The target is a TNase-like domain-containing protein from Bacillaceae.

Target sequence: MQPYFYNAECIGVTDGDTCTVKIDVGFGFSTIQKLRFLGVNTPERHVEGYEEATQFTEDKILNKEIIINTHKKDAFGRWLADIYYKEDDAYRSLNEDLLTNELAVVYK

Starting nanobody, numbered sequentially along the chain: QVQLQESGGGLVQAGGSLRLSCAASGGVSSIIAMAWFRQAPGKAREFAAGIAVPFGTTDYEDSVKGRFTISRDNAKNTMYLQMNSLKPEDTAVYYCAAKVIYVRGGRIDIDYNYYWGKGTQVTVSS

The two are predicted to dock like this:
Amino acid sequence: MQPYFYNAECIGVTDGDTCTVKIDVGFGFSTIQKLRFLGVNTPERHVEGYEEATQFTEDKILNKEIIINTHKKDAFGRWLADIYYKEDDAYRSLNEDLLTNELAVVYK
Amino acid sequence: QVQLQESGGGLVQAGGSLRLSCAASGGVSSIIAMAWFRQAPGKAREFAAGIAVPFGTTDYEDSVKGRFTISRDNAKNTMYLQMNSLKPEDTAVYYCAAKVIYVRGGRIDIDYNYYWGKGTQVTVSS
Repeated sequence: MQPYFYNAECIGVTDGDTCTVKIDVGFGFSTIQKLRFLGVNTPERHVEGYEEATQFTEDKILNKEIIINTHKKDAFGRWLADIYYKEDDAYRSLNEDLLTNELAVVYK
Repeated sequence: QVQLQESGGGLVQAGGSLRLSCAASGGVSSIIAMAWFRQAPGKAREFAAGIAVPFGTTDYEDSVKGRFTISRDNAKNTMYLQMNSLKPEDTAVYYCAAKVIYVRGGRIDIDYNYYWGKGTQVTVSS
């Protein structure tokens, strides 16, 4: 599996497990991509927990620099990704934190 | 160790076309972007075109937009630059470049290097 790690800025959050990022690919240019967080599922709109999961993701990554590891494109045109955000001078997995805070369930 | 080999340069009349190739070998699975830079006589090396891996997003210097097309064959690890409607001002040494990422173990620790080819001469006569 190719290691596709990038520095990126989260420029929008759709819900707890989906965001839009601006990815710095080097050489002075970037690409905008929609990400689906790998291995997790947060509640859909109109389901209990939707707002809490969305707010958690927004609080951690919206308008911030993050590190992403992209895998493959899904059937909806989103890139499956692991999301790493910086907190207290260390990187944390947002995918994992959503699970440990009971804001998401494991998604196959 | 990524190694880059350009080919396809040469002499062409204004209005003509050339196709440059850049073959990558070595640690090619870690390439996250590739680009063409060019250096005209007496000028600094400058960006001409780039392509993101795997996203396929491309970018071009304004003076080559519409005339140059960058592409990549992932299976062959080869990048191409199709240059059409060539002008004498396009005369330069064209360099292939790749951005390669390293991820160190245990914690997220991203490091990267840029690799460069030796260049290929393109000369466009009037």

All structures and outcomes here are model predictions, and none was measured experimentally.

The first variant, T57R in the binder's CDR2, was predicted to destabilize the complex. T57 had both touched and hydrogen-bonded to target T31. Arginine kept the contact but lost the bond, and its long, charged side chain may have suited the spot poorly. A new hydrogen bond from binder R107 to the backbone of target D89 did not compensate.

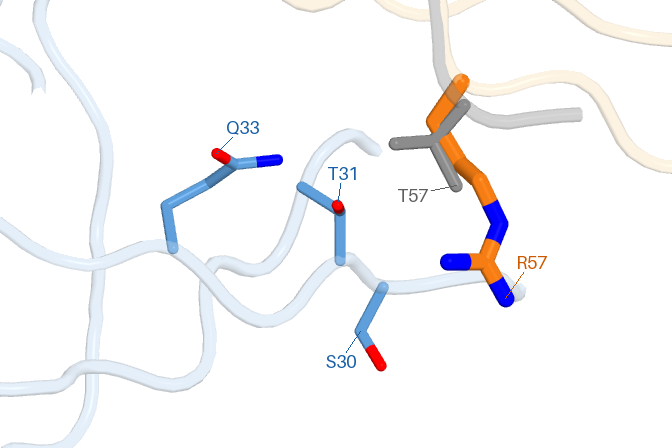
T57R near target S30, T31 and Q33, with the old side chain in gray, the new one in orange and target residues in blue. The close-ups each come from a single predicted structure, whose polar contacts are dashed; the text follows the consensus of the predictions, so the two can differ.

Y114V, in CDR3, left the score about the same. Tyrosine and valine both rested against target F27, suggesting that a small hydrophobic group could stand in for the ring here. The parent sequence was retained.

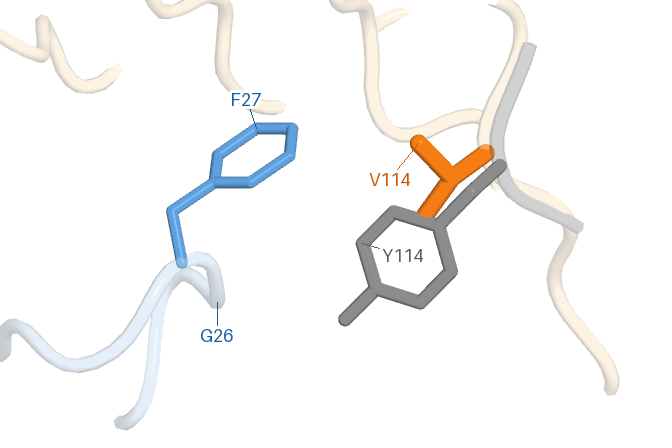
Y114V beside target G26 and F27.

Combining I32F in CDR1 with F55I in CDR2 was predicted to destabilize the complex severely. In the parent sequence, I32 lay against target Y6, while F55 reached a largely hydrophobic patch of target Y6, I23, T31, Q33, T70 and W79. The variant could not be placed reliably on the target. Losing the ring at 55 or adding bulk at 32 could each have been responsible.

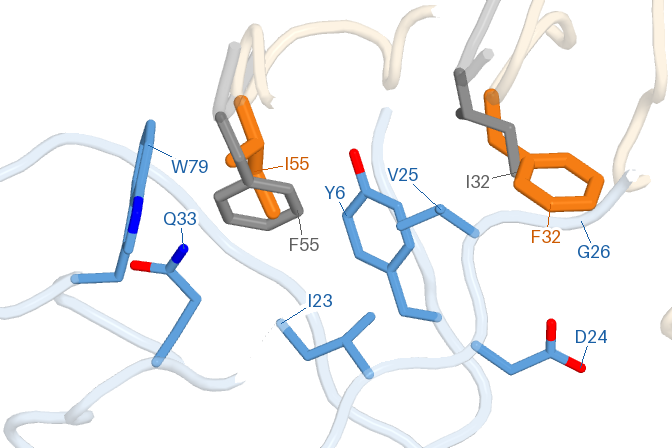
I32F and F55I among target residues including Y6, I23, V25, Q33 and W79.

I51S in CDR2 with V103A in CDR3 was inferior by the score. Position 51 only grazed target F29 with either side chain, whereas alanine at 103 gave up valine's contact with target F5. That lost hydrophobic contact is a plausible cause, although serine might also have weakened the nanobody's own packing.

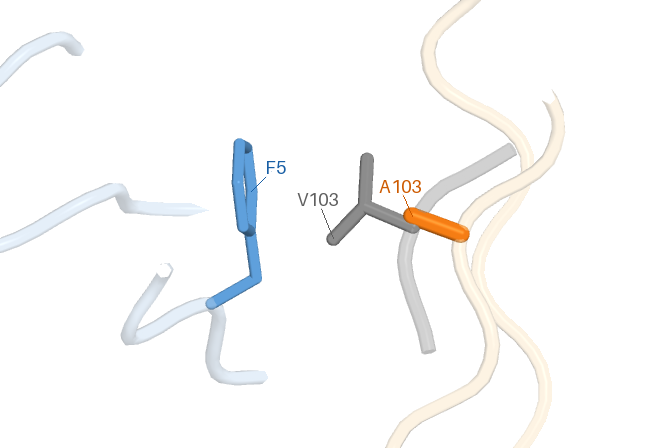
V103A next to target F5.

The CDR2 mutation P54L was predicted to stabilize the complex. Proline had touched target Y4, Y6 and W79; leucine kept Y4 and W79 and exchanged Y6 for T70. The gain came even though binder V53 lost a backbone hydrogen bond to target Y6 and binder I108 left target F5. A larger, more flexible hydrophobic side chain may have filled this aromatic corner better. This variant became the parent sequence.

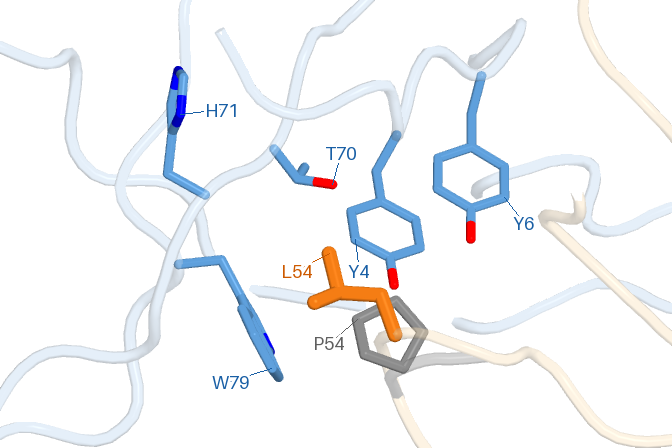
P54L with target Y4, Y6, T70, H71 and W79.

V28T in CDR1 together with I101V in CDR3 was superior by the score. Position 28 had no consistent target contact before or after. Shortening residue 101 loosened its hold on target P3 and F5, while binder Y112 gained a hydrogen bond to target N7. The smaller side chain perhaps let CDR3 settle differently, though this pair alone could not assign the credit. Both mutations were carried forward.

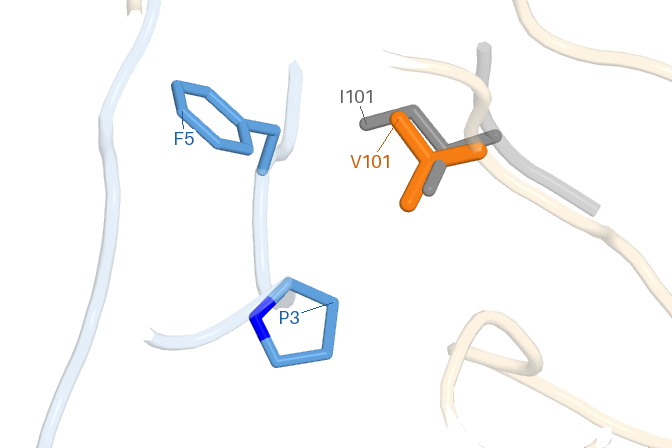
I101V near target P3 and F5.

Pairing V53A in CDR2 with Y114V was predicted to make the complex less stable. Alanine only brushed target Y4, where V53 had sat firmly, and V114 still met target F27. Binder A33 also lost contact with target V25, and binder K99 lost its hydrogen bond to that residue's backbone. Y114V had been neutral alone, which casts suspicion on V53A, but that comparison used an earlier parent sequence.

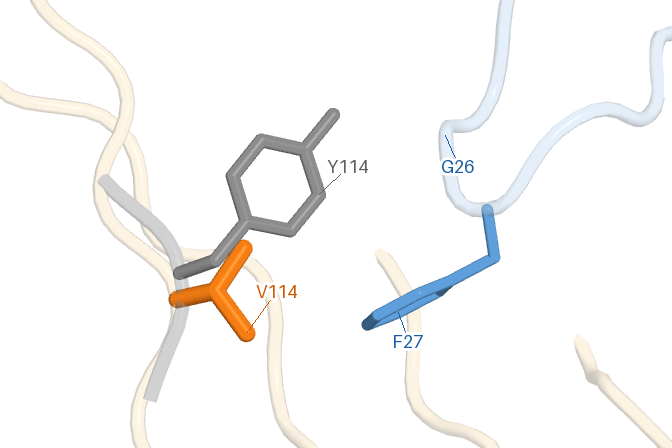
Y114V alongside target G26 and F27.

R107N, in CDR3, made no real difference to the score and was not kept. Neither side chain engaged the target steadily, so the positive charge appeared dispensable.

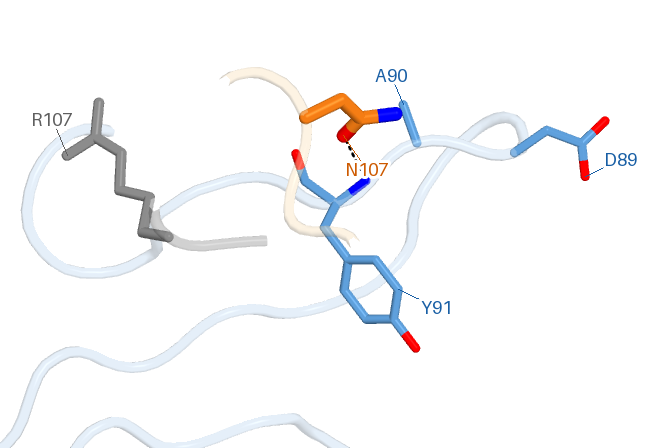
R107N near target D89, A90 and Y91, with the old binder overlaid on the new pose.

A variant carrying G50T in CDR2 and Y114G was far inferior by the score. Threonine pressed against target F29, which G50 had hardly reached, but glycine at 114 abandoned target F27. Binder I32 lost its contact with target Y4 and its backbone hydrogen bond to target Y6, and binder A33 came away from target V25. Crowding at 50, an empty space at 114, or both may have shifted the interface.

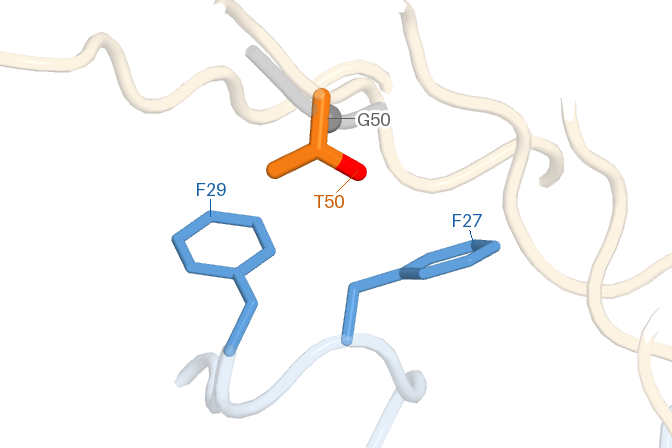
G50T beside target F27 and F29.

On its own, I32T was predicted to destabilize the complex. Isoleucine had spanned target Y4 and Y6, with a backbone hydrogen bond to Y6. Threonine kept only the nonbonded contact with Y6. The smaller, more polar side chain probably covered the two rings less well, and a new contact between binder V101 and target F5 did not make up for it.

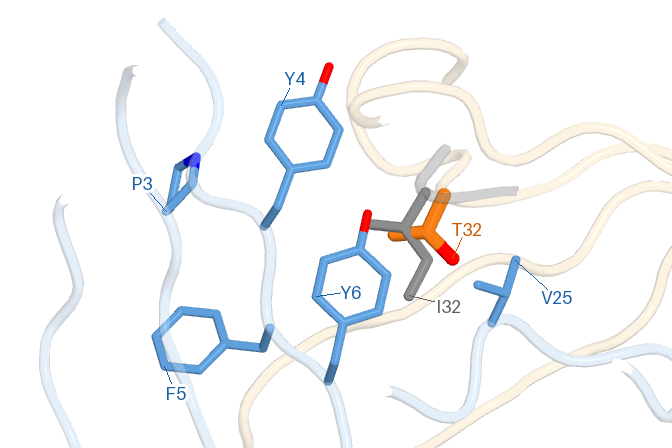
I32T with target P3, Y4, F5, Y6 and V25.

The score also fell with V53D. Aspartate did not sustain valine's contact with target Y4, and binder A33 and K99 lost their links to target V25, as they had in the variant containing V53A. Both results fit a need for hydrophobic bulk against Y4, whose ring is a poor partner for a negative charge.

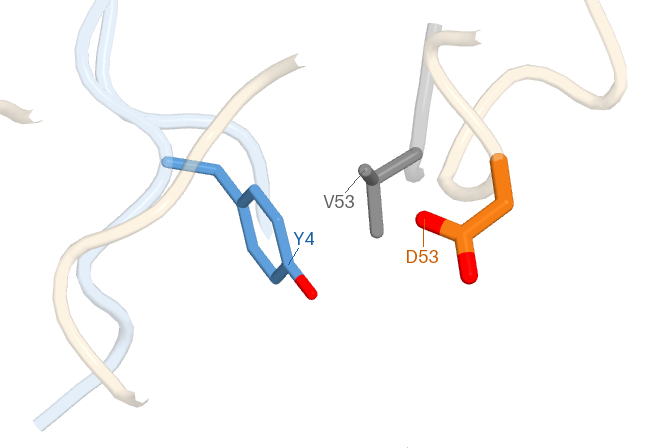
V53D next to target Y4.

G50S with F55L was predicted to destabilize the complex greatly. The nanobody adopted a different pose: S50 met target P3, far along the chain from G50's neighbor F29, and L55 left phenylalanine's patch for target D82, S93 and E96. Both variants that replaced F55 with an aliphatic residue thus lost the original pose. This suggests that the ring is an anchor, though each carried a second mutation.

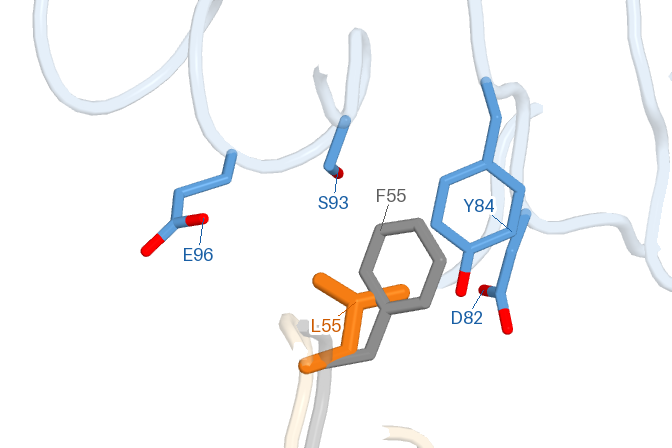
F55L near target D82, Y84, S93 and E96, with the old binder overlaid on the new pose.

The reversion V101I was inferior to the parent sequence by the score. Isoleucine made firmer contact with target F5, but binder Y112 lost all its interactions with target N7, including hydrogen bonds to the side chain and backbone, and bonded to the F5 backbone instead. With T28 still present, this variant isolated the benefit of valine, which seems to lie in letting Y112 reach N7.

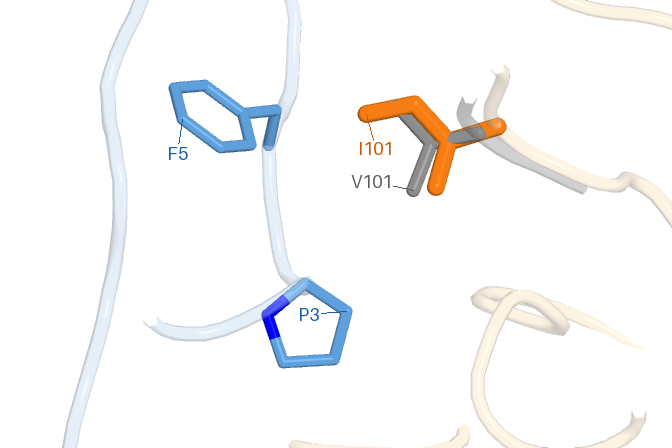
V101I near target P3 and F5.

With Y114L, the complex was predicted to be less stable. Leucine touched target F27 as tyrosine had, yet binder A33 lost target V25 and binder K99 lost its hydrogen bond there. Hydrophobicity alone was evidently not enough, and the contacts do not explain why leucine disturbed these neighbors when valine had earlier been tolerated.

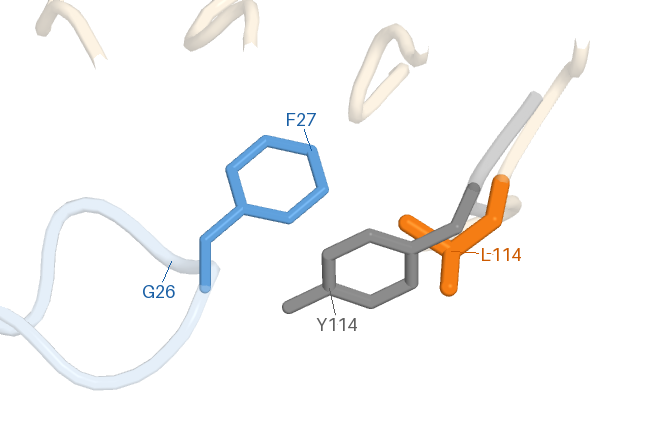
Y114L beside target G26 and F27.

I110M, in CDR3, was inferior by the score. Methionine preserved isoleucine's contacts with target F5 and I67 and added target Y6, but the hydrogen bond from binder K99 to the backbone of target V25 disappeared. A longer, more flexible chain may have nudged the loop out of place.

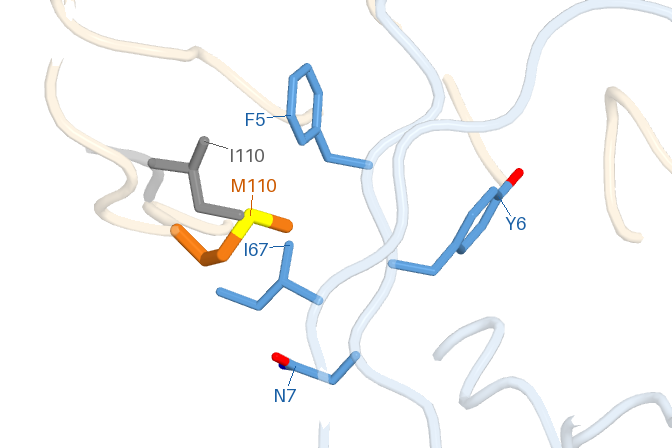
I110M among target F5, Y6, N7 and I67.

T57V left predicted stability essentially unchanged and was not adopted. Valine has threonine's shape without its hydroxyl, and it stayed against target T31 with no hydrogen bond. The earlier penalty for arginine therefore more likely came from size or charge than from the missing bond.

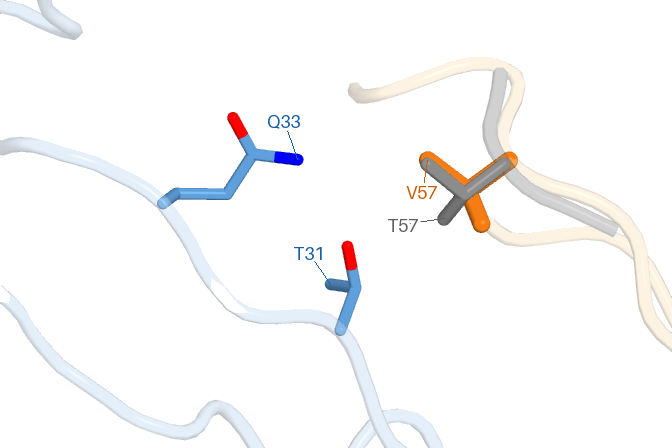
T57V near target T31 and Q33.

Together, T57K and Y114H were predicted to destabilize the complex. Lysine traded the hydrogen bond with target T31 for one to the backbone of target S30, and touched target F29 as well as T31. Histidine remained against target F27. However, binder F47 lost target F29, and binder A33 and K99 lost their links to target V25. Either mutation could be responsible, since both a long basic residue at 57 and a replacement at 114 had been costly alone.

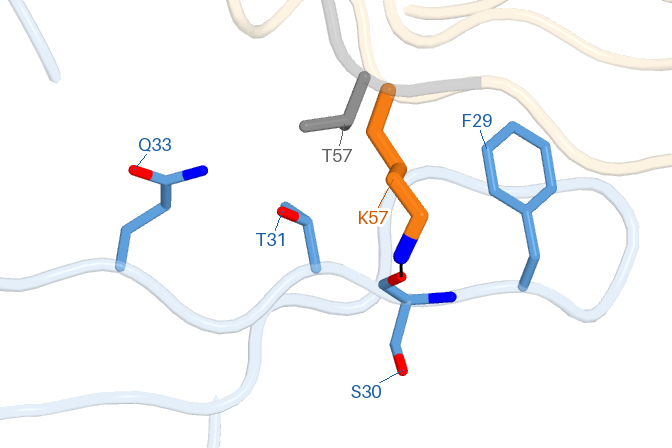
T57K with target F29, S30, T31 and Q33.

D59A, in CDR2, scored about level with the parent sequence, which stayed in place. Alanine met target F29 just as aspartate had, so the carboxylate seemed to contribute little.

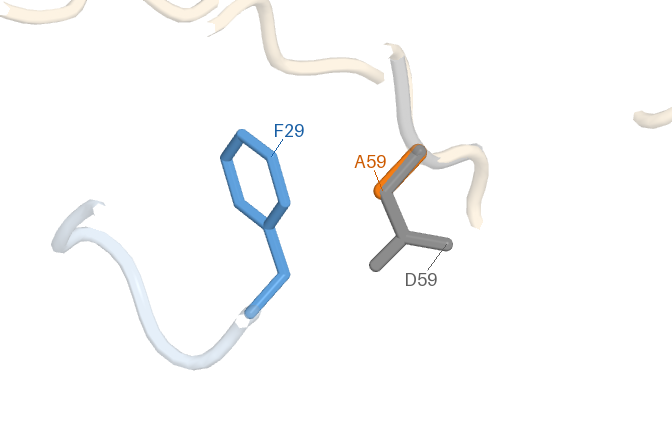
D59A beside target F29.

R107F had no appreciable effect on the score. Phenylalanine, like arginine and asparagine, found no lasting partner on the target, and its ring brought no predicted benefit.

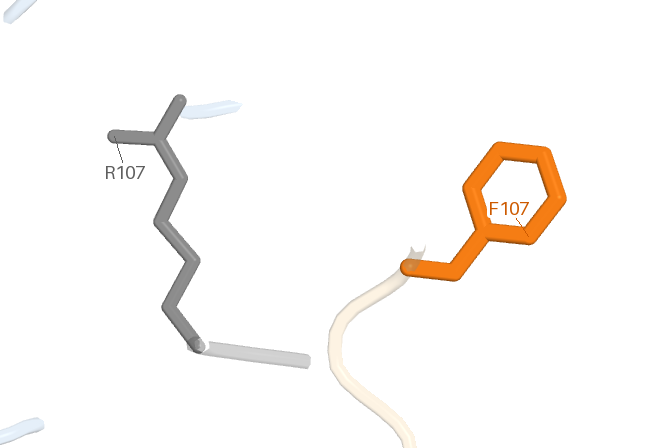
R107F with the old binder overlaid on the new pose and no target residue close enough to be drawn.

The best design carried V28T, P54L and I101V. It was far superior to the starting nanobody by the score, and its interface was predicted with confidence.

Its sequence: QVQLQESGGGLVQAGGSLRLSCAASGGTSSIIAMAWFRQAPGKAREFAAGIAVLFGTTDYEDSVKGRFTISRDNAKNTMYLQMNSLKPEDTAVYYCAAKVVYVRGGRIDIDYNYYWGKGTQVTVSS

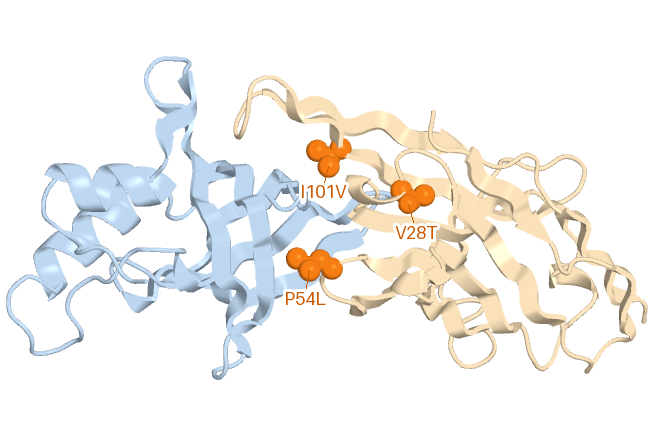
The whole final complex, with the target in pale blue, the binder in pale orange and side chains that differ from the start as orange spheres.

For this target, the predictions favor a binder that fits hydrophobic side chains closely around exposed aromatic residues. In CDR2, that means V53 against target Y4, L54 against target Y4, T70 and W79, and probably an aromatic F55 in the patch around target Y6, I23 and W79. I32 covers target Y4 and Y6, while V103 and I110 meet target F5. Target F27 is enclosed by binder A33, A35, F37, F47, A97, K99 and Y114, with tyrosine the safest choice at 114. The favored polar contacts are hydrogen bonds from binder K99 to the backbone of target V25 and from binder Y112 to target N7, the latter apparently helped by a small valine at 101.

Position 57 appears to need a compact threonine or valine, while 59 and 107 tolerated the changes tried. The predictions argue against long basic residues at 57, polar replacements at 32 or 53, and methionine at 110. Less certainly, they discourage enlarging G50 or removing the ring of F55. Above all, they disfavor gaining one local contact at the expense of established ones nearby.